Redesigning a minibinder against a Rhodobacterales Hpt domain

The starting design is a helical minibinder of 64 residues that lies against the helices of an Hpt domain-containing protein from Rhodobacterales.

Target sequence: MIDWNRIRELRDEIGAEDFAEVAEMFVSEVDSSIDALRGGPDMGTLAEDLHFLKGSALNLGFAELSNQCQQGETAARGGHPETVDVQSIVAVYDASRQEFLNSALVKGAA

Starting binder: SFDFSRSPAVAERHLTREQFRRFEREWNGILGAGLSPARQERELQRVVFRGVMQILENVAARNQ

A model of the two together, with the target as the first chain:
Amino acid sequence: MIDWNRIRELRDEIGAEDFAEVAEMFVSEVDSSIDALRGGPDMGTLAEDLHFLKGSALNLGFAELSNQCQQGETAARGGHPETVDVQSIVAVYDASRQEFLNSALVKGAA
Amino acid sequence: SFDFSRSPAVAERHLTREQFRRFEREWNGILGAGLSPARQERELQRVVFRGVMQILENVAARNQ
Repeated sequence: MIDWNRIRELRDEIGAEDFAEVAEMFVSEVDSSIDALRGGPDMGTLAEDLHFLKGSALNLGFAELSNQCQQGETAARGGHPETVDVQSIVAVYDASRQEFLNSALVKGAA
Repeated sequence: SFDFSRSPAVAERHLTREQFRRFEREWNGILGAGLSPARQERELQRVVFRGVMQILENVAARNQ
């Protein structure tokens, strides 16, 4: 679900206080993107939307989200955006988000 | 709600000089664009997010 070794490495390199800022910005922006999908994906931009989520998720270590976004991006670019399991993508993010924000790695800076 | 007033300081600490100059140009360009408050906030959020992604990529490259 989450690459905890990568998250721990990022936090160690950046510092706990700055990492808390990074985490807050990540969640804020990705929440907006996921809420747009939850409200009904735009089939004309879905490939680009999933590409954004894939890259963002990979950079922080949301490994399952990144994997599902990659599969969806491939399907959408292949001319089959209607086959993308958007509900599964949203559910994976919601679960990963909860684990991430509840972790000791994130909650310490507030 | 998110307070990104400290985001330029974080960006300066973790971006290269060239990356930070690009971040600054984008940030200052948005401040000077005459946007509505809601639109300006959204555009600043996007600039900060791109900066954050660059920071994470830099860390990944060091650990490669």

The binder's third helix supplies most of the interface, setting hydrophobic side chains against the target's Leu10, Val22, Met25, Phe26, Phe52 and Leu60. Its first helix meets an acidic stretch around target Asp18 and Glu21, and its N-terminal loop rests on target Glu24 and Met25. All structures and outcomes here are predicted by a model, with no experiment behind them.

Each round makes substitutions in the template, meaning the best design so far, and is compared with it.

1. Phe2→Ile changes a loop residue that rests on target Glu24 and Met25. The variant ranks higher and becomes the template. Ile2 keeps target Met25 and trades Glu24 for Ser28, so the branched side chain may sit more comfortably along this helix.

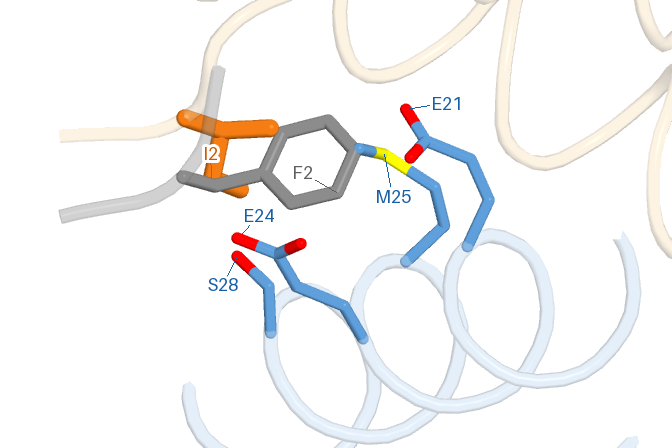
Phe2→Ile, with the old side chain in gray, the new in orange, and target Glu21, Glu24, Met25 and Ser28 in blue. Here and below, any dashes link polar atoms that lie close in one sampled model; the discussion ignores those that don't recur across predictions.

2. Ile2→Arg, Ser7→Asp and Glu57→Gly come together. Ile2 touches target Met25 and Ser28, Ser7 grazes target Glu21 and Met25, and Glu57 hydrogen-bonds to target Asn59. The result ranks far lower. Arg2 only skims the surface, Gly57 loses the bond, and Asp7 puts a negative charge beside target Glu21. Repulsion and lost contacts could both contribute.

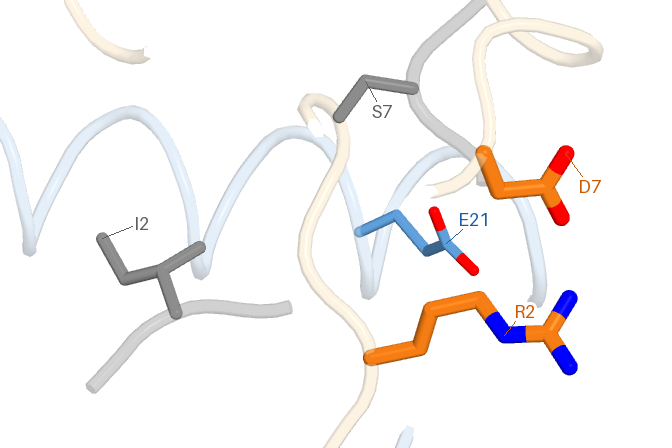
Ile2→Arg and Ser7→Asp near target Glu21, with the old binder overlaid on the new pose.

3. Asp3→Asn removes a charge from a loop residue that brushes target Glu21 and Met25. The ranking hardly moves, and the template stays. Asn3 still just brushes target Glu21, suggesting a peripheral position.

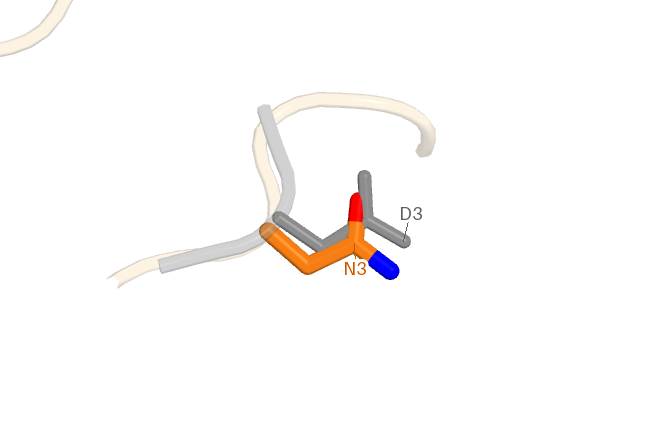
Asp3→Asn, with no target residue near enough to show.

4. Met53→Glu replaces a third-helix side chain lying against target Phe26, Ser56 and Asn59. This ranks much worse. Glu53 hydrogen-bonds to target Ser56 but gives up methionine's packing, and binder Glu57 loses its bond to target Asn59. One new bond probably cannot repay the cost of taking a carboxylate partly out of water.

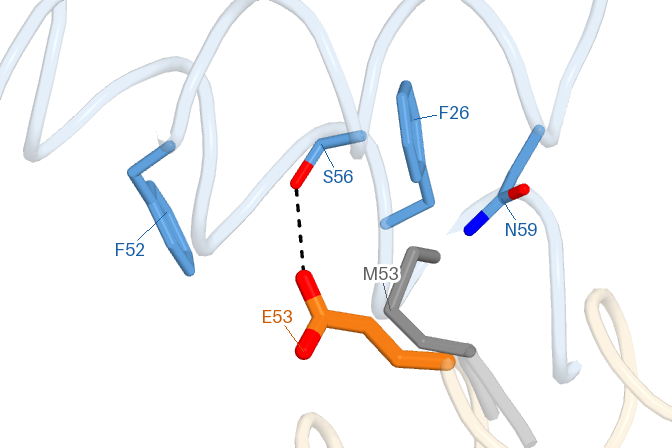
Met53→Glu among target Phe26, Phe52, Ser56 and Asn59.

5. Phe4→Leu and Val48→Ala shrink two residues touching target Met25, while Glu57→Asp shortens the partner of target Asn59. The variant ranks about level and is not kept. Ala48 still touches target Met25, Leu4 scarcely reaches it, and Asp57 retains the hydrogen bond, which may be enough to preserve the fit.

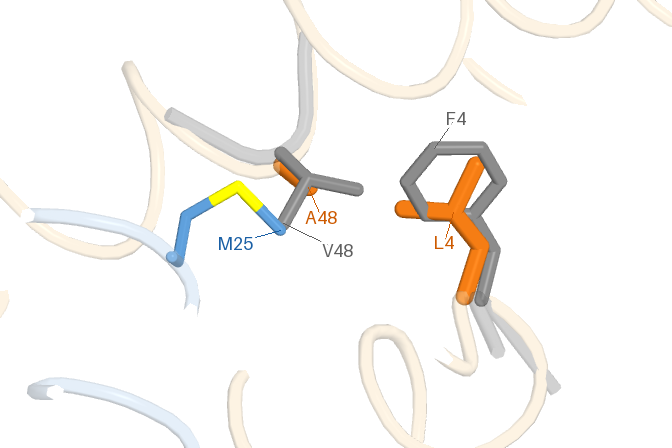
Val48→Ala and Phe4→Leu beside target Met25.

6. This round combines His14→Lys, Phe49→Tyr and Leu56→Glu. His14 hydrogen-bonds to target Asp18 and the Ile14 backbone, Phe49 sits against a patch including target Phe26 and Phe52, and Leu56 contacts target Leu10, Asn59 and Leu60. The design ranks far lower. It cannot be placed reliably on the target, so there are no new contacts to read. A charge among leucines is one plausible cause, but the three effects cannot be separated.

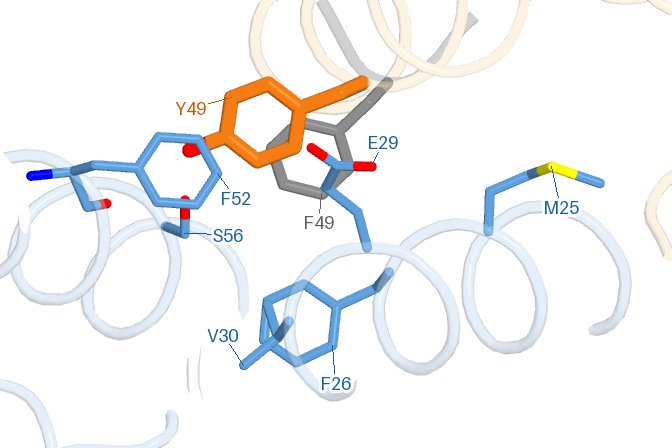
Phe49→Tyr near target Phe26, Glu29, Phe52 and Ser56, with the variant overlaid on the earlier pose.

7. Arg6→Tyr alters a first-helix residue in faint contact with target Glu21. It ranks lower. Tyr6 reaches target Met25, but binder Gln45 loses its hydrogen bonds to target Ser28 and Glu29. Removing a positive charge near an acidic surface may also hurt.

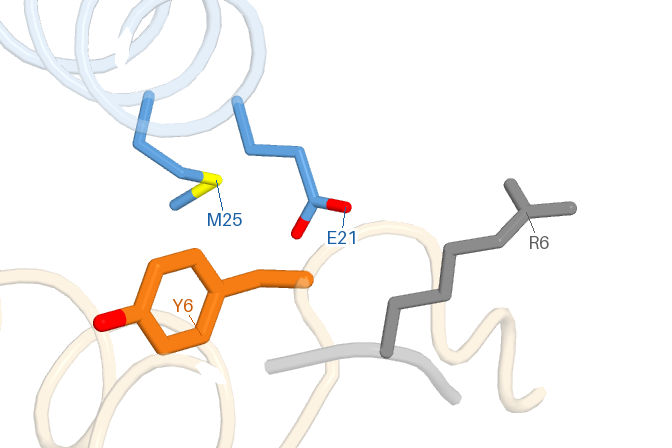
Arg6→Tyr near target Glu21 and Met25, with the old binder overlaid on the new pose.

8. Val52→Tyr enlarges a third-helix residue that sits on target Val22 and Met25. The variant is expected to be a stronger binder and is carried forward. Tyr52 keeps both contacts and extends to target Glu21, which also gains a salt bridge from binder Arg6. The ring probably covers surface that valine cannot reach, outweighing some packing lost elsewhere.

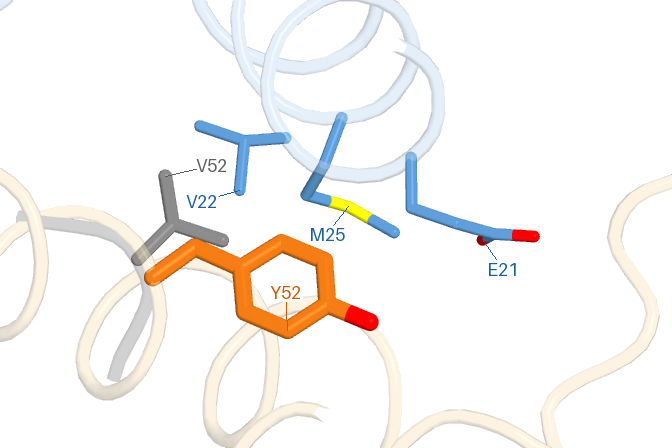
Val52→Tyr against target Glu21, Val22 and Met25.

9. Val10→Tyr makes the same exchange in the first helix, where valine touches target Asp18. Here the design ranks far worse. No dependable bound arrangement emerges, so the cause is uncertain, though the ring may be too large for this spot.

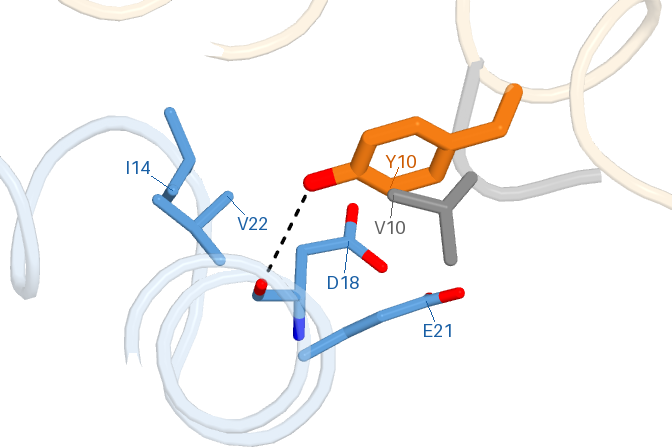
Val10→Tyr with target Ile14, Asp18, Glu21 and Val22.

10. Arg42→His, Phe49→Gln and Asn63→His span the third helix. Arg42 forms a salt bridge with target Glu29, Phe49 lies against target Met25, Phe26, Glu29 and Phe52, and Asn63 hydrogen-bonds to target Glu9. Together they rank much lower. The salt bridge disappears, His63 bonds to target Glu13 instead, and Gln49 bonds to target Glu29 while leaving both aromatic rings. The new polar contacts seem a poor exchange, though no single substitution can be blamed.

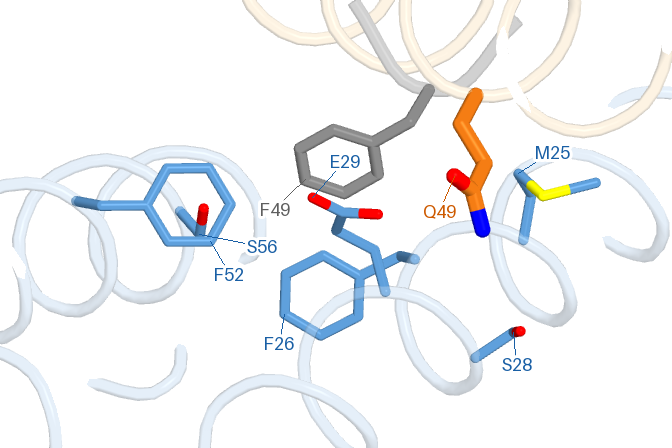
Phe49→Gln among target Met25, Phe26, Glu29 and Phe52.

11. Next come Phe4→Met, Arg13→Lys and Gln45→Phe. Phe4 touches target Met25, Arg13 pairs with target Asp18, and Gln45 hydrogen-bonds to target Ser28 and Glu29. The ranking is essentially unchanged, so the template stands. Met4 and Lys13 take over the old roles, while Phe45 lies across target Met25, Ser28 and Glu29, perhaps offsetting the lost bonds.

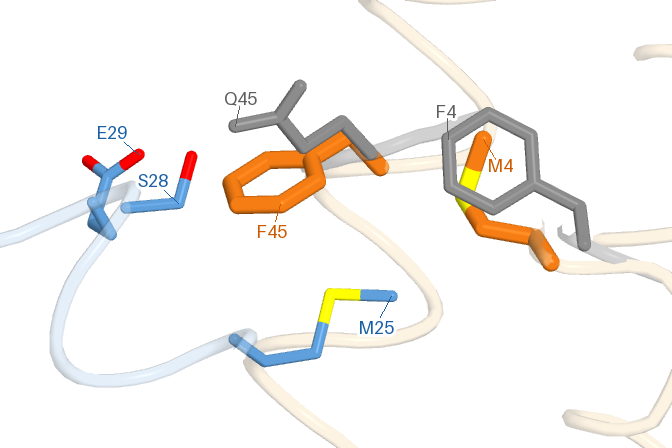
Gln45→Phe and Phe4→Met beside target Met25, Ser28 and Glu29.

12. Val48→Ala, Phe49→Tyr and Val59→Tyr are made together. Val48 contacts target Met25, Phe49 the patch around target Phe26 and Phe52, and Val59 target Leu10 and Glu13. This variant ranks far below the template. Ala48 nearly loses contact, Tyr49 keeps its packing and adds a hydrogen bond to target Ser56, and Tyr59 exchanges target Leu10 for Ile14. These modest shifts do not clearly explain so large a drop.

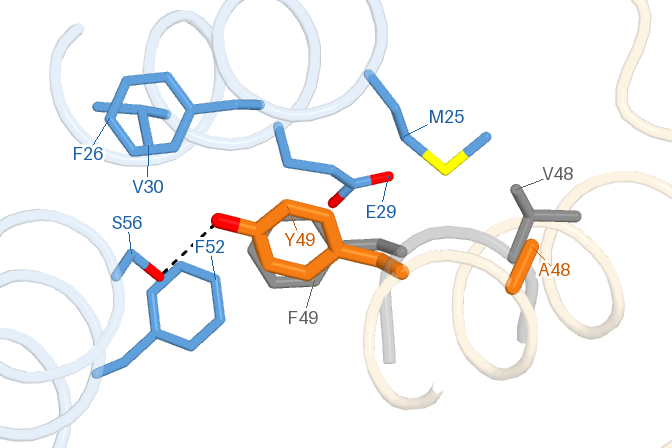
Phe49→Tyr and Val48→Ala near target Met25, Phe26, Phe52 and Ser56.

13. His14→Gly removes a side chain that both touches and hydrogen-bonds to target Ile14 and Asp18. A much weaker binder is expected. The variant has no reliable position on the target, suggesting that histidine anchors the first helix. Glycine's flexibility may also loosen the helix itself.

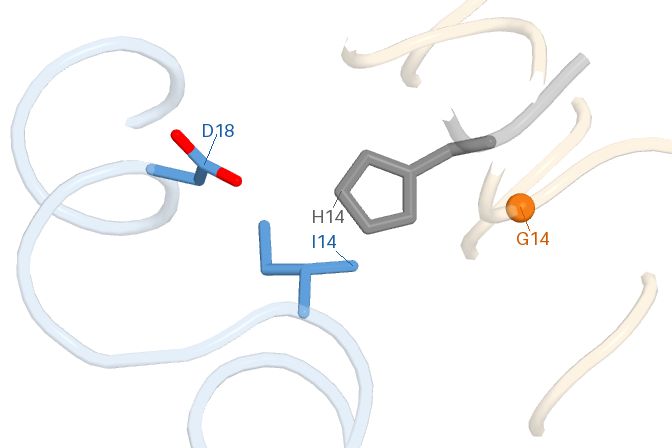
His14→Gly next to target Ile14 and Asp18.

14. This round tries Phe4→Asp, Arg46→Leu and Leu56→Tyr. Phe4 rests on target Met25, Arg46 has no lasting contact, and Leu56 nestles among target Leu10, Val22, Asn59 and Leu60. The combination ranks far worse. Asp4 loses touch, Leu46 grazes target Glu29, and Tyr56 hydrogen-bonds to target Arg6 and the Asn59 backbone but leaves Val22 and Leu60. Binder His14 also loses its bond to the target backbone, so the substitutions may shift how the binder sits.

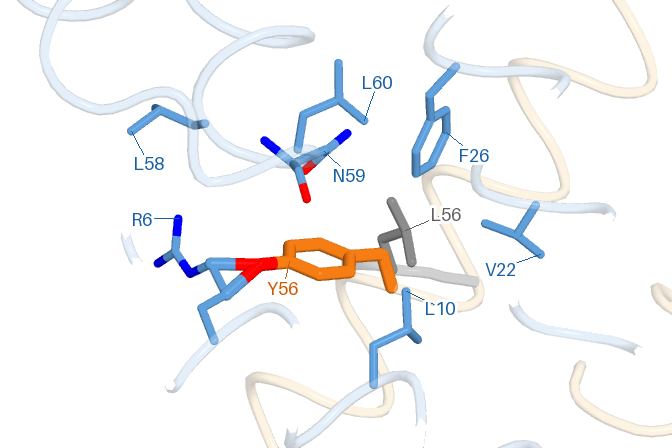
Leu56→Tyr among target Arg6, Leu10, Val22, Phe26, Asn59 and Leu60.

15. Ile2→Tyr and Phe4→Val change two loop residues on target Met25, and Val10→Ile lengthens a neighbor of target Asp18. The design ranks better, and all three enter the template. Tyr2 covers target Glu21, Glu24 and Met25 and hydrogen-bonds to that same Glu21, which Ile10 now also reaches. These gains probably outweigh Val4's lost contact and binder Gln45's lost hydrogen bonds, but the credit belongs to the set.

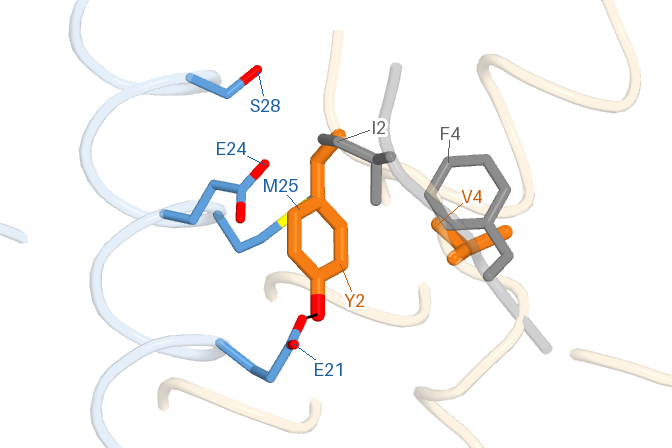
Ile2→Tyr and Phe4→Val near target Glu21, Glu24, Met25 and Ser28.

16. Arg42→Lys swaps the positive partner in the salt bridge to target Glu29. The two designs rank about equally, and arginine stays. Lys42 makes no persistent contact, which suggests that this bridge adds little.

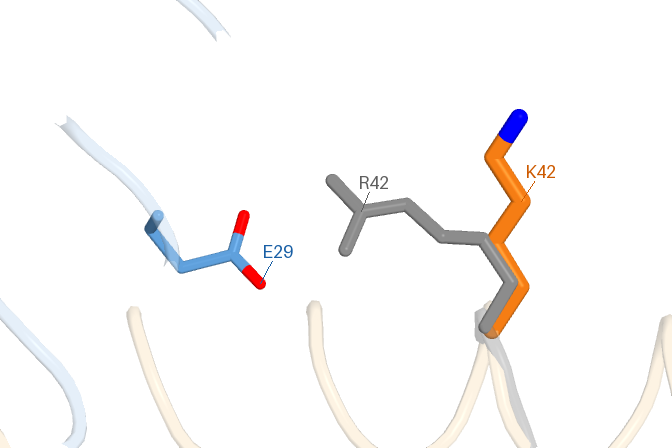
Arg42→Lys near target Glu29.

17. Leu56→Phe puts a ring where leucine meets target Leu10, Val22, Asn59 and Leu60. It ranks far lower. Phe56 keeps those neighbors and makes a backbone hydrogen bond with target Arg6, so the contacts do not account for the result. The site may suit leucine's shape better than a larger, flat ring.

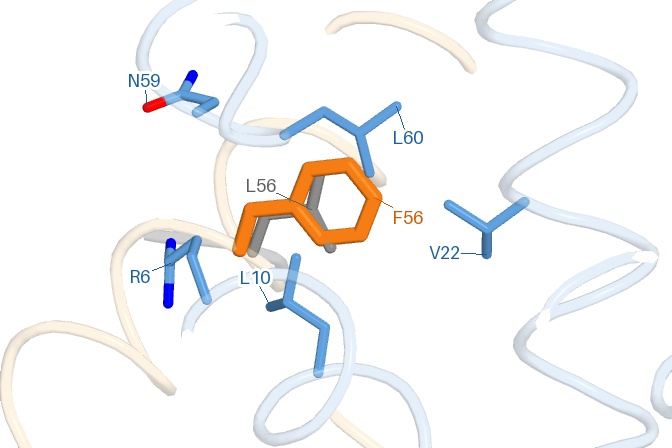
Leu56→Phe among target Arg6, Leu10, Val22, Asn59 and Leu60.

The best design overall is the template from round 15, which ranks far higher than the start and has a confidently predicted interface. It differs from the starting binder by Phe2→Tyr, Phe4→Val, Val10→Ile and Val52→Tyr.

Final binder: SYDVSRSPAIAERHLTREQFRRFEREWNGILGAGLSPARQERELQRVVFRGYMQILENVAARNQ

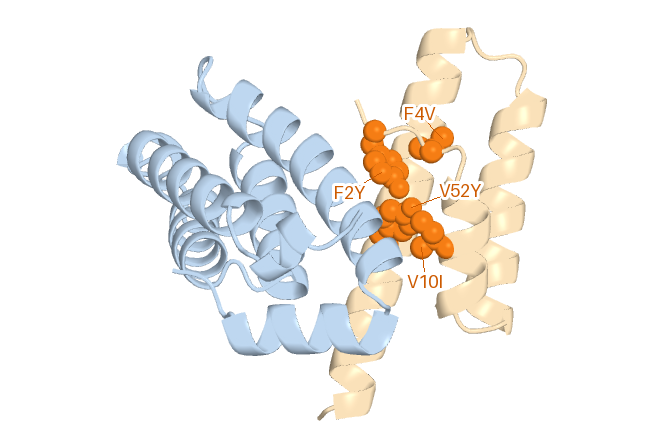
The final complex, with the target in pale blue, the binder in pale orange and the side chains that differ from the start as orange spheres.

The predictions favor a binder whose third helix presents a closely fitted hydrophobic face: Phe49 by target Phe52, Tyr52 over target Val22 and Met25, Met53 against target Ser56 and Asn59, and Leu56 by target Leu10 and Leu60. They argue against glutamate at binder position 53 and an aromatic ring at 56. Every design that replaces Phe49 also ranks far lower, although each carries other substitutions too.

Along the target's acidic stretch, the predictions favor binder His14 for its hydrogen bonds, arginine over tyrosine at position 6, and valine or isoleucine over tyrosine at 10. Binder position 2 does well with a side chain that covers target Met25, while 3, 4, 13 and 42 appear to tolerate conservative changes. Extra bulk suits only some sites, and it seems best to avoid trading hydrophobic packing in the center of the interface for a new hydrogen bond.